# Nanobody design against a bacterial DUF4160 domain-containing protein

Target sequence: MPVVYRIGGLRVVIWPNDHRPAHVHVKGAEGEAVFNLNCPDGPPELRDSYGFKVPDVNRIEAALVELVPTLCAEWRTIHGDY

Starting nanobody, numbered sequentially along the chain: QVQLVESGGGLVQPGGSLRLSCAASGFTIRLSDMGWYRQAPGKQRELVARFGLISDPEYADSVKGRFTISGDNAKNTVYLQMNSLKPEDTAVYYCNAEIYLLRDADERYDYWGQGTQVTVSS

Folding the sequences together gives this model.
Amino acid sequence: MPVVYRIGGLRVVIWPNDHRPAHVHVKGAEGEAVFNLNCPDGPPELRDSYGFKVPDVNRIEAALVELVPTLCAEWRTIHGDY
Amino acid sequence: QVQLVESGGGLVQPGGSLRLSCAASGFTIRLSDMGWYRQAPGKQRELVARFGLISDPEYADSVKGRFTISGDNAKNTVYLQMNSLKPEDTAVYYCNAEIYLLRDADERYDYWGQGTQVTVSS
Repeated sequence: MPVVYRIGGLRVVIWPNDHRPAHVHVKGAEGEAVFNLNCPDGPPELRDSYGFKVPDVNRIEAALVELVPTLCAEWRTIHGDY
Repeated sequence: QVQLVESGGGLVQPGGSLRLSCAASGFTIRLSDMGWYRQAPGKQRELVARFGLISDPEYADSVKGRFTISGDNAKNTVYLQMNSLKPEDTAVYYCNAEIYLLRDADERYDYWGQGTQVTVSS
């Protein structure tokens, strides 16, 4: 239910009971990372990471750049504000 | 409109090399799981190679060490470098994309190219 996007096997999650600033949890088989979105324009900024290798975190960050407008709109739909 | 267009197939001698290309349009390969499958006459279509954003590429045991899958995000194109080709590699090779286009993470769409023939014979 809280999954708002998917990048292959990675789940991008916005939790409904979360706090500003706008952020997403990226969950995969290997680990989990939290990125601040820095809405509306980004760039996304790593908050915390567990299990992922550093090069993979960098790849996730690059992919999230493309998704910032979509994810910021979704955060606002769920939470009302950034 | 999602499209996958394969190219680069052909006739090659055993031990030779080919590079297959899959030009994608209508979606971004960086955000998708991409793969190559093949089908020989009278056989089921089988996985050759796949990759996604962060996982190491997956290869069929029969091609490990000989084939390499890669992507060029700027050209939105996926490649299959095939080295040390054997007659048993003869097949039609298909590009595949798995795309999640909706918020509902359970809605996965599979797209396939038309295929490109690879023939390995003396």

All structures and outcomes here were computed, not measured.

## Trial 1: R30Q, D33N, I54L

The calculation disfavored R30Q, D33N and I54L together. In the starting baseline, the binder's Arg30 formed a salt bridge with target Glu66, Asp33 lay against target Gly8, and Ile54 met target Leu10, Phe52, Asp56 and Ile60. Glutamine cannot form that bridge, but the variant had no reliable pose, leaving the cause open.

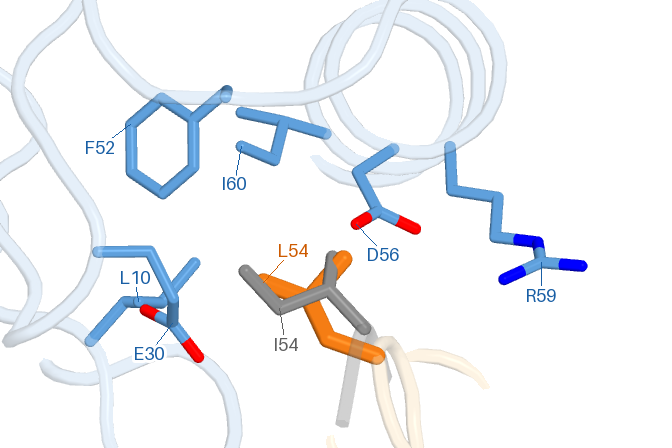
I54L near target Leu10, Phe52, Asp56 and Ile60, with the old side chain gray, the new one orange and target residues blue. Dashes in these pictures mark polar contacts in a single prediction; the text counts only contacts that most of the models share.

## Trial 2: R30K, L53Y, R103K

R30K, L53Y and R103K had a strongly negative predicted effect, with no dependable pose. The binder's Leu53 had rested against target Ile7, Arg59, Ile60 and Ala63, where tyrosine may be too bulky. Lysine kept the charge but shortened the reach of binder Arg30 and Arg103, which had paired with target Glu66 and Glu74.

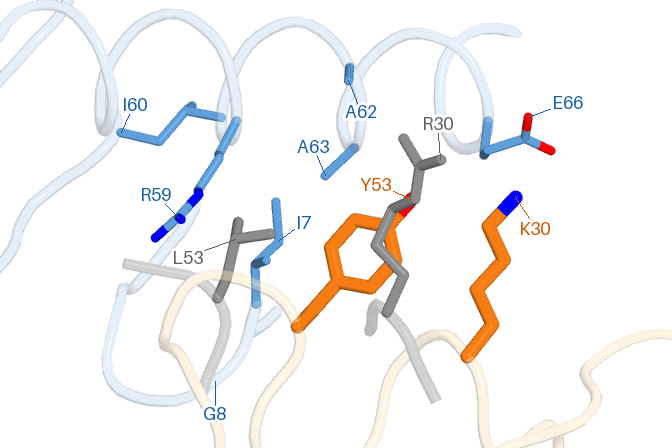
L53Y and R30K near target Ile7, Ile60, Ala63 and Glu66.

## Trial 3: T28I, L53F, R103K

T28I, L53F and R103K were disfavored and left the pose uncertain. The binder's Thr28 had only grazed target Glu66. An aromatic ring may have fitted poorly in place of binder Leu53, though the lysine facing target Glu74 could also have mattered.

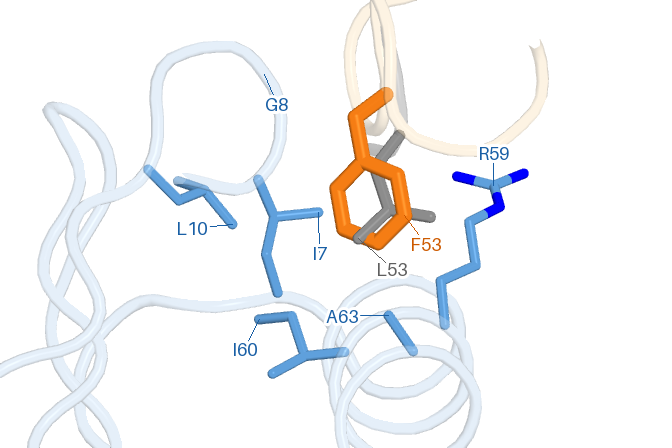
L53F near target Ile7, Arg59, Ile60 and Ala63.

## Trial 4: I54L

The predicted effect of I54L alone was negative, and the binder could not be placed reliably. Leucine matches isoleucine in size but branches farther from the backbone, so the patch around target Leu10, Phe52 and Ile60 probably demands shape as well as hydrophobicity.

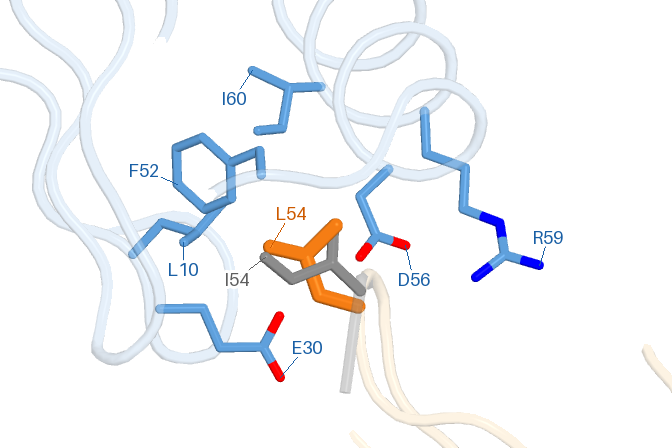
I54L near target Leu10, Phe52, Asp56 and Ile60.

## Trial 5: R30Y, L53E

The calculation heavily disfavored R30Y with L53E and gave no trustworthy pose. The pair removed the charge facing target Glu66 and put an acid where binder Leu53 had covered target Ile7 and Ile60. Either could have been costly.

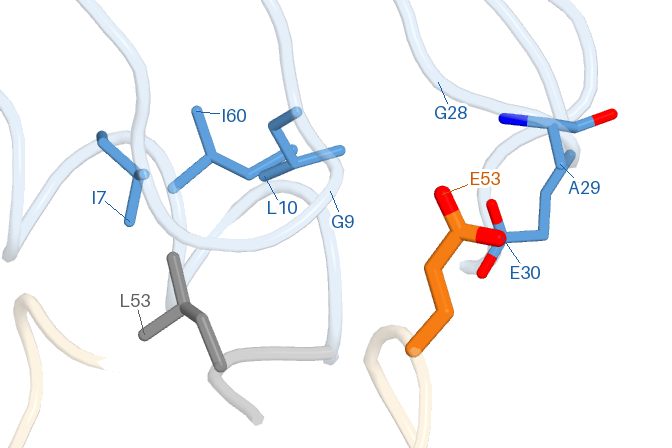
L53E, with the variant laid onto the baseline's pose, near target Ile7, Leu10, Glu30 and Ile60.

## Trial 6: R103G, R108E

R103G and R108E were strongly disfavored, with the pose unresolved. Glycine could not reproduce binder Arg103's salt bridge to target Glu74, a plausible cause. Binder Arg108 had no persistent target contact, but reversing its charge may have affected the CDR3 loop.

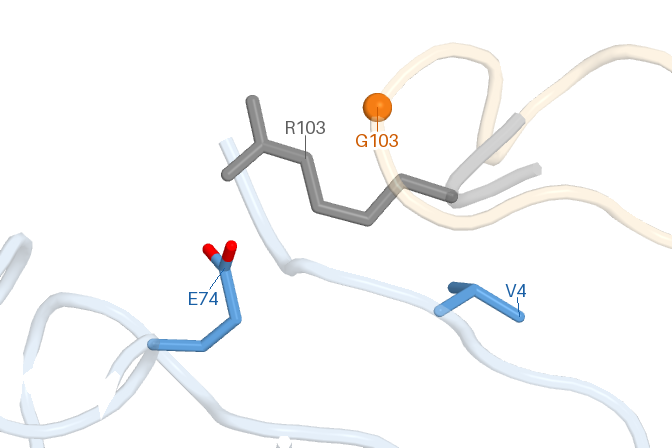
R103G near target Val4 and Glu74.

## Trial 7: Y100F

Y100F was essentially neutral in the calculation and was not kept. Binder Phe100 still lay against target Arg6 but lost tyrosine's contact with target Gly8. Elsewhere, binder Arg30 gained packing on target Glu66 while binder Arg103 lost packing on target Glu74. The hydroxyl appeared dispensable in this baseline.

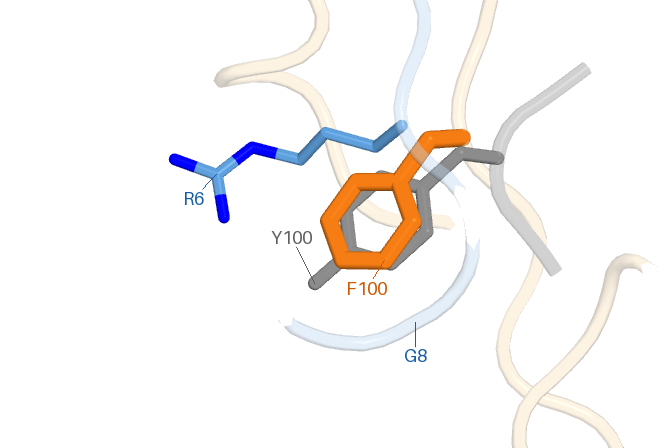
Y100F near target Arg6 and Gly8.

## Trial 8: R30S

On its own, R30S had a negative predicted effect and yielded no reliable pose. Serine is short and uncharged, whereas binder Arg30 had lain across target Ala63 and paired with Glu66. Both length and charge likely mattered beside this helix.

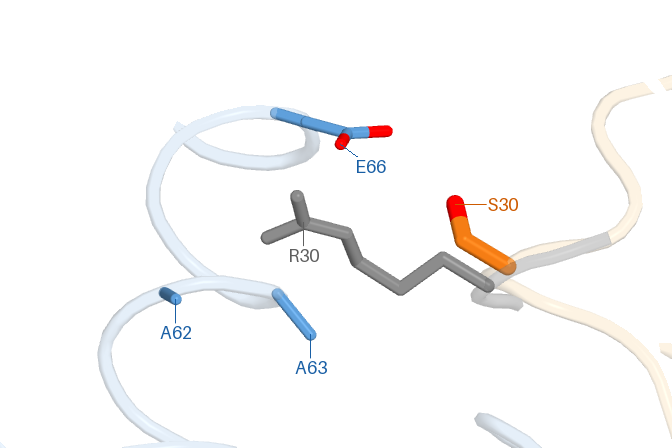
R30S near target Ala62, Ala63 and Glu66.

## Trial 9: T28S, E107R

T28S with E107R was strongly favored and became the baseline. Binder Ser28 hydrogen-bonded to target Glu66, which threonine had only brushed, and binder Arg30 now packed against that glutamate too. Binder Asp33 and Ala105 lost packing on target Gly8 and Arg6, respectively.

Binder position 107 had no lasting target contact before or after. The new hydrogen bond may have helped, but an indirect effect of the charge reversal could not be excluded.

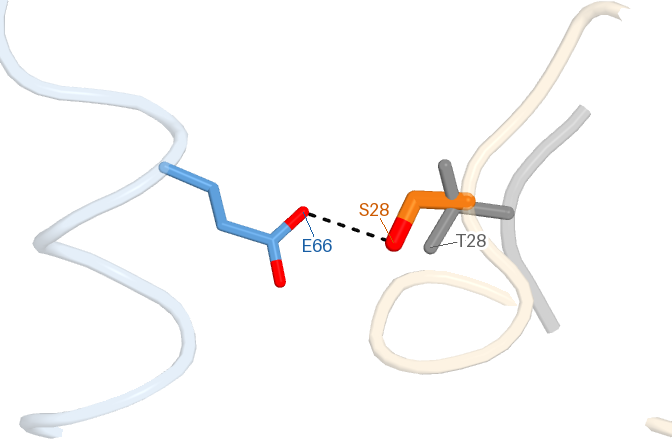
T28S near target Glu66.

## Trial 10: S32H, D56E, A105P

The predicted effect of S32H, D56E and A105P was positive, and all three were carried forward. Binder Pro105 retained alanine's contact with target Val3 and backbone hydrogen bond to target Arg6, and added packing on Arg6. The binder's Tyr100 also gained a hydrogen bond to that arginine.

Binder His32 just reached target Tyr5, while binder position 56 still lacked a steady contact. Proline may have stiffened CDR3 in a useful shape, although its contribution was not isolated.

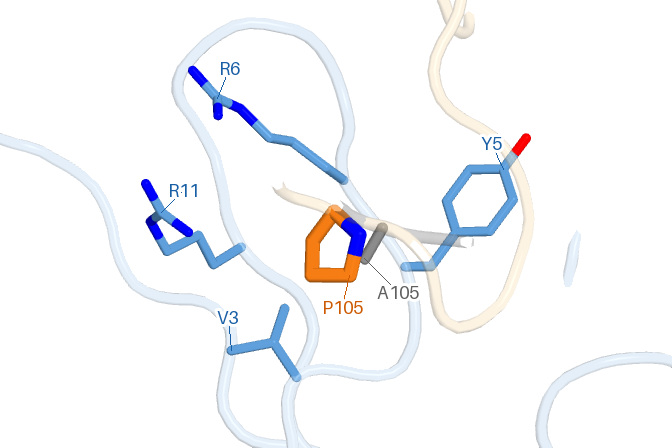
A105P near target Val3, Tyr5, Arg6 and Arg11.

## Trial 11: L31V, L102F

L31V and L102F were heavily disfavored. Binder Val31 kept leucine's contact with target Ala63 but lost Leu67, instead meeting target Ile7 and forming a backbone hydrogen bond with Gly8. Binder Phe102 stayed on target Tyr5 and Thr70, exchanging Glu74 for Val4 and Leu71. Binder Tyr100 lost its hydrogen bond to target Arg6. The new contacts apparently did not offset the losses.

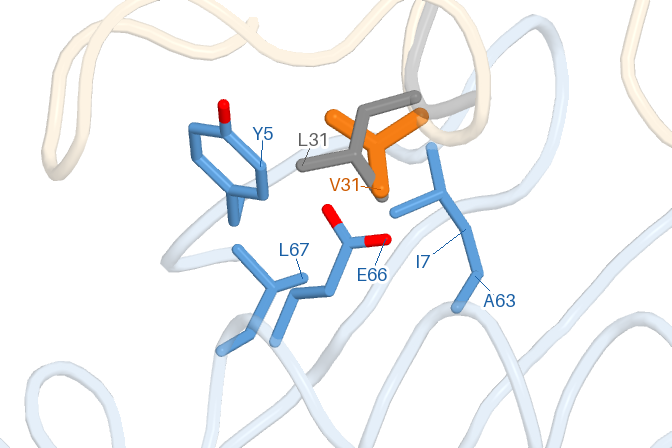
L31V near target Ile7, Ala63 and Leu67.

## Trial 12: S55E

The calculation favored S55E, which joined the baseline. Binder Ser55 had made no steady contact, and the longer glutamate only skimmed target Gly9. So light a touch did not explain the gain.

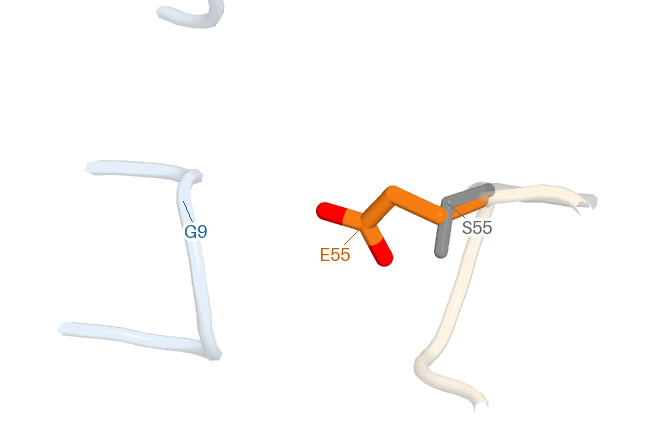
S55E near target Gly9.

## Trial 13: L31D, D33T, L53E

L31D, D33T and L53E had a large negative predicted effect and left no credible pose. Acids replaced binder Leu31, which had covered target Ala63 and Leu67, and binder Leu53, which had covered target Ile7 and Ile60. Burying charge against these nonpolar surfaces was probably costly. Binder Asp33 had only grazed target Gly8.

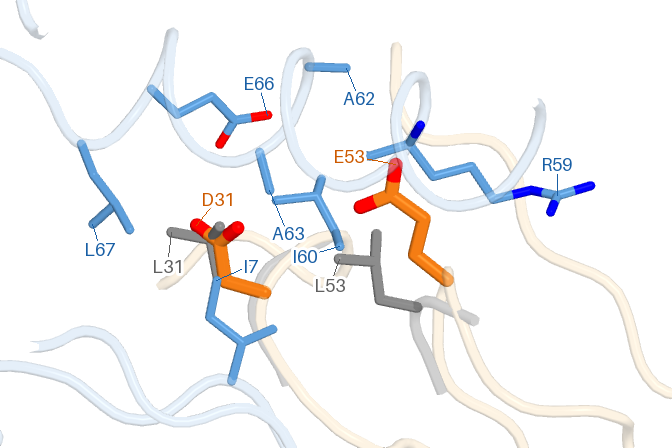
L31D and L53E, with the variant laid onto the baseline's pose, near target Ile7, Ile60, Ala63 and Leu67.

## Trial 14: R30F, D33L, R103L

The calculation strongly disfavored R30F, D33L and R103L. Binder Phe30 stayed on target Ala62 and Ala63 but lost Glu66. Binder Leu103 kept neither arginine's salt bridge to target Glu74 nor its backbone hydrogen bond to Val4. The hydrogen bonds from binder Ser28 and Tyr100 also disappeared. Binder Leu33 packed against target Gly8, but nonpolar contact seemed a poor substitute for these polar pairings.

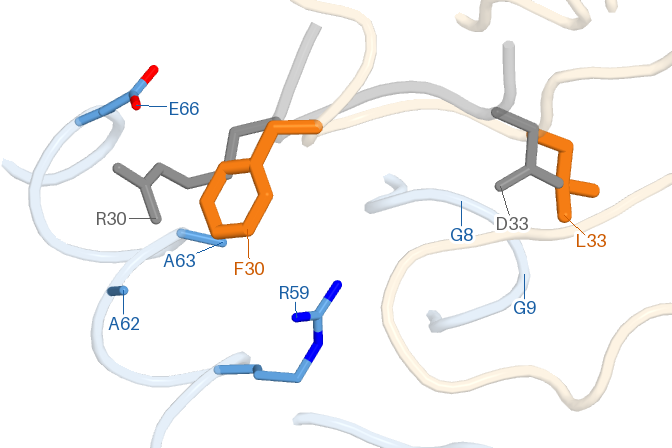
R30F and D33L near target Gly8, Ala62, Ala63 and Glu66.

## Trial 15: S28I, R30I, E55S

For S28I, R30I and E55S, the predicted effect was strongly negative. Binder Ile28 touched target Glu66 without serine's hydrogen bond, and binder Ile30 kept target Ala62 and Ala63 without the salt bridge. Depriving that glutamate of both polar partners probably hurt. E55S undid a favored replacement, and the binder's CDR3 lost contacts with target Val3, Arg6 and Glu74.

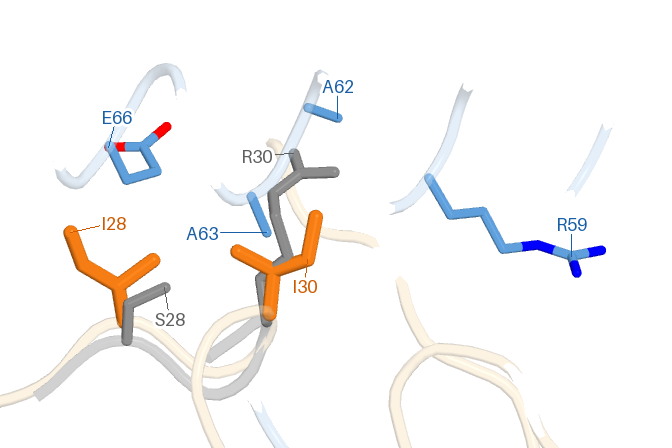
R30I and S28I near target Ala62, Ala63 and Glu66.

## Trial 16: S28Y, L31P, P105L

S28Y, L31P and P105L were heavily disfavored, and the binder's placement became uncertain. Tyrosine may have been too large for binder Ser28's bond to target Glu66, and proline too short for binder Leu31's contact with target Leu67. Moving a proline's constraint from CDR3 to CDR1 could also have reshaped both loops.

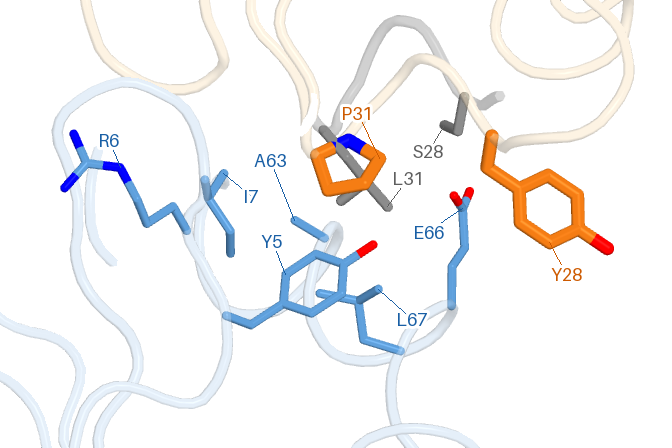
L31P and S28Y near target Ala63, Glu66 and Leu67.

## Trial 17: L102F, R103G, R108L

L102F, R103G and R108L produced a large negative predicted effect. Binder Phe102 added target Val4, Tyr5 and Leu71 to leucine's contacts with Thr70 and Glu74. Binder Gly103 kept the backbone hydrogen bond to target Val4 but lost the Glu74 salt bridge, and binder Pro105 lost its backbone bond to target Arg6. Binder position 108 still made no steady contact. Broader packing apparently could not compensate.

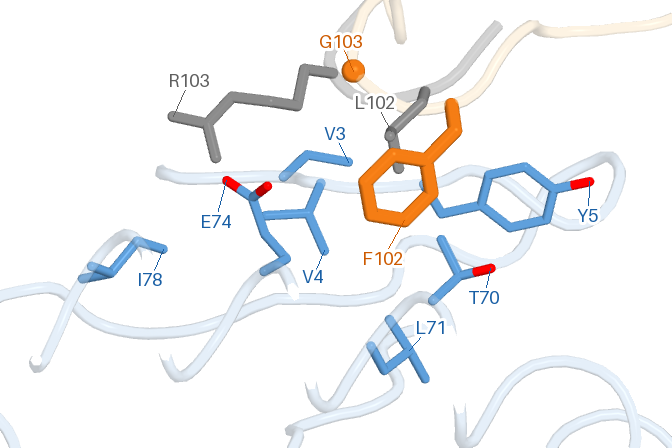
L102F and R103G near target Val4, Tyr5, Thr70, Leu71 and Glu74.

## The final design and the target's preferences

The best design came from trial 12 and carried T28S, S32H, S55E, D56E, A105P and E107R. The calculation strongly favored it over the start and modelled its interface with confidence.

Final sequence: QVQLVESGGGLVQPGGSLRLSCAASGFSIRLHDMGWYRQAPGKQRELVARFGLIEEPEYADSVKGRFTISGDNAKNTVYLQMNSLKPEDTAVYYCNAEIYLLRDPDRRYDYWGQGTQVTVSS

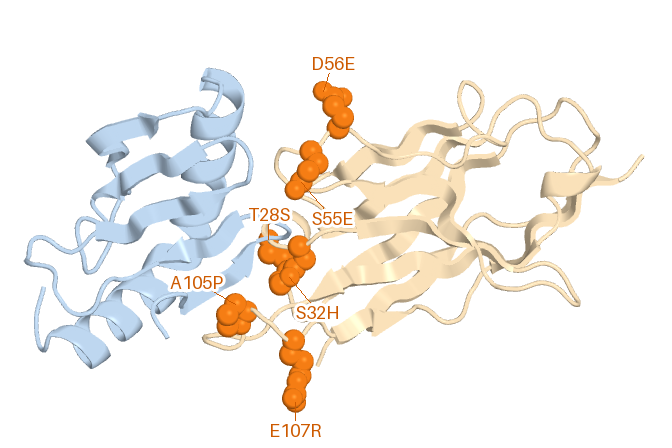
The final complex, with the target pale blue, the binder pale orange and side chains differing from the start as orange spheres.

The predictions favored polar partners for two helical glutamates: binder Arg30 and the small hydroxyl-bearing Ser28 for target Glu66, and binder Arg103 for target Glu74. They also favored aliphatic side chains on the nonpolar patches: binder Leu31 on target Ala63 and Leu67, binder Leu53 on target Ile7 and Ile60, binder Ile54 on target Leu10 and Phe52, and binder Leu102 beside target Thr70. Target Arg6 was met by the binder's Tyr100 and Pro105, and glutamate was preferred to serine at binder position 55.

The predictions argued against replacing binder Arg30 or Arg103, putting acids at binder positions 31 or 53, putting aromatic rings at 53 or 102, and even exchanging Ile54 for leucine. Of these, only R30S and I54L were tested alone, so the other cautions rest on combinations.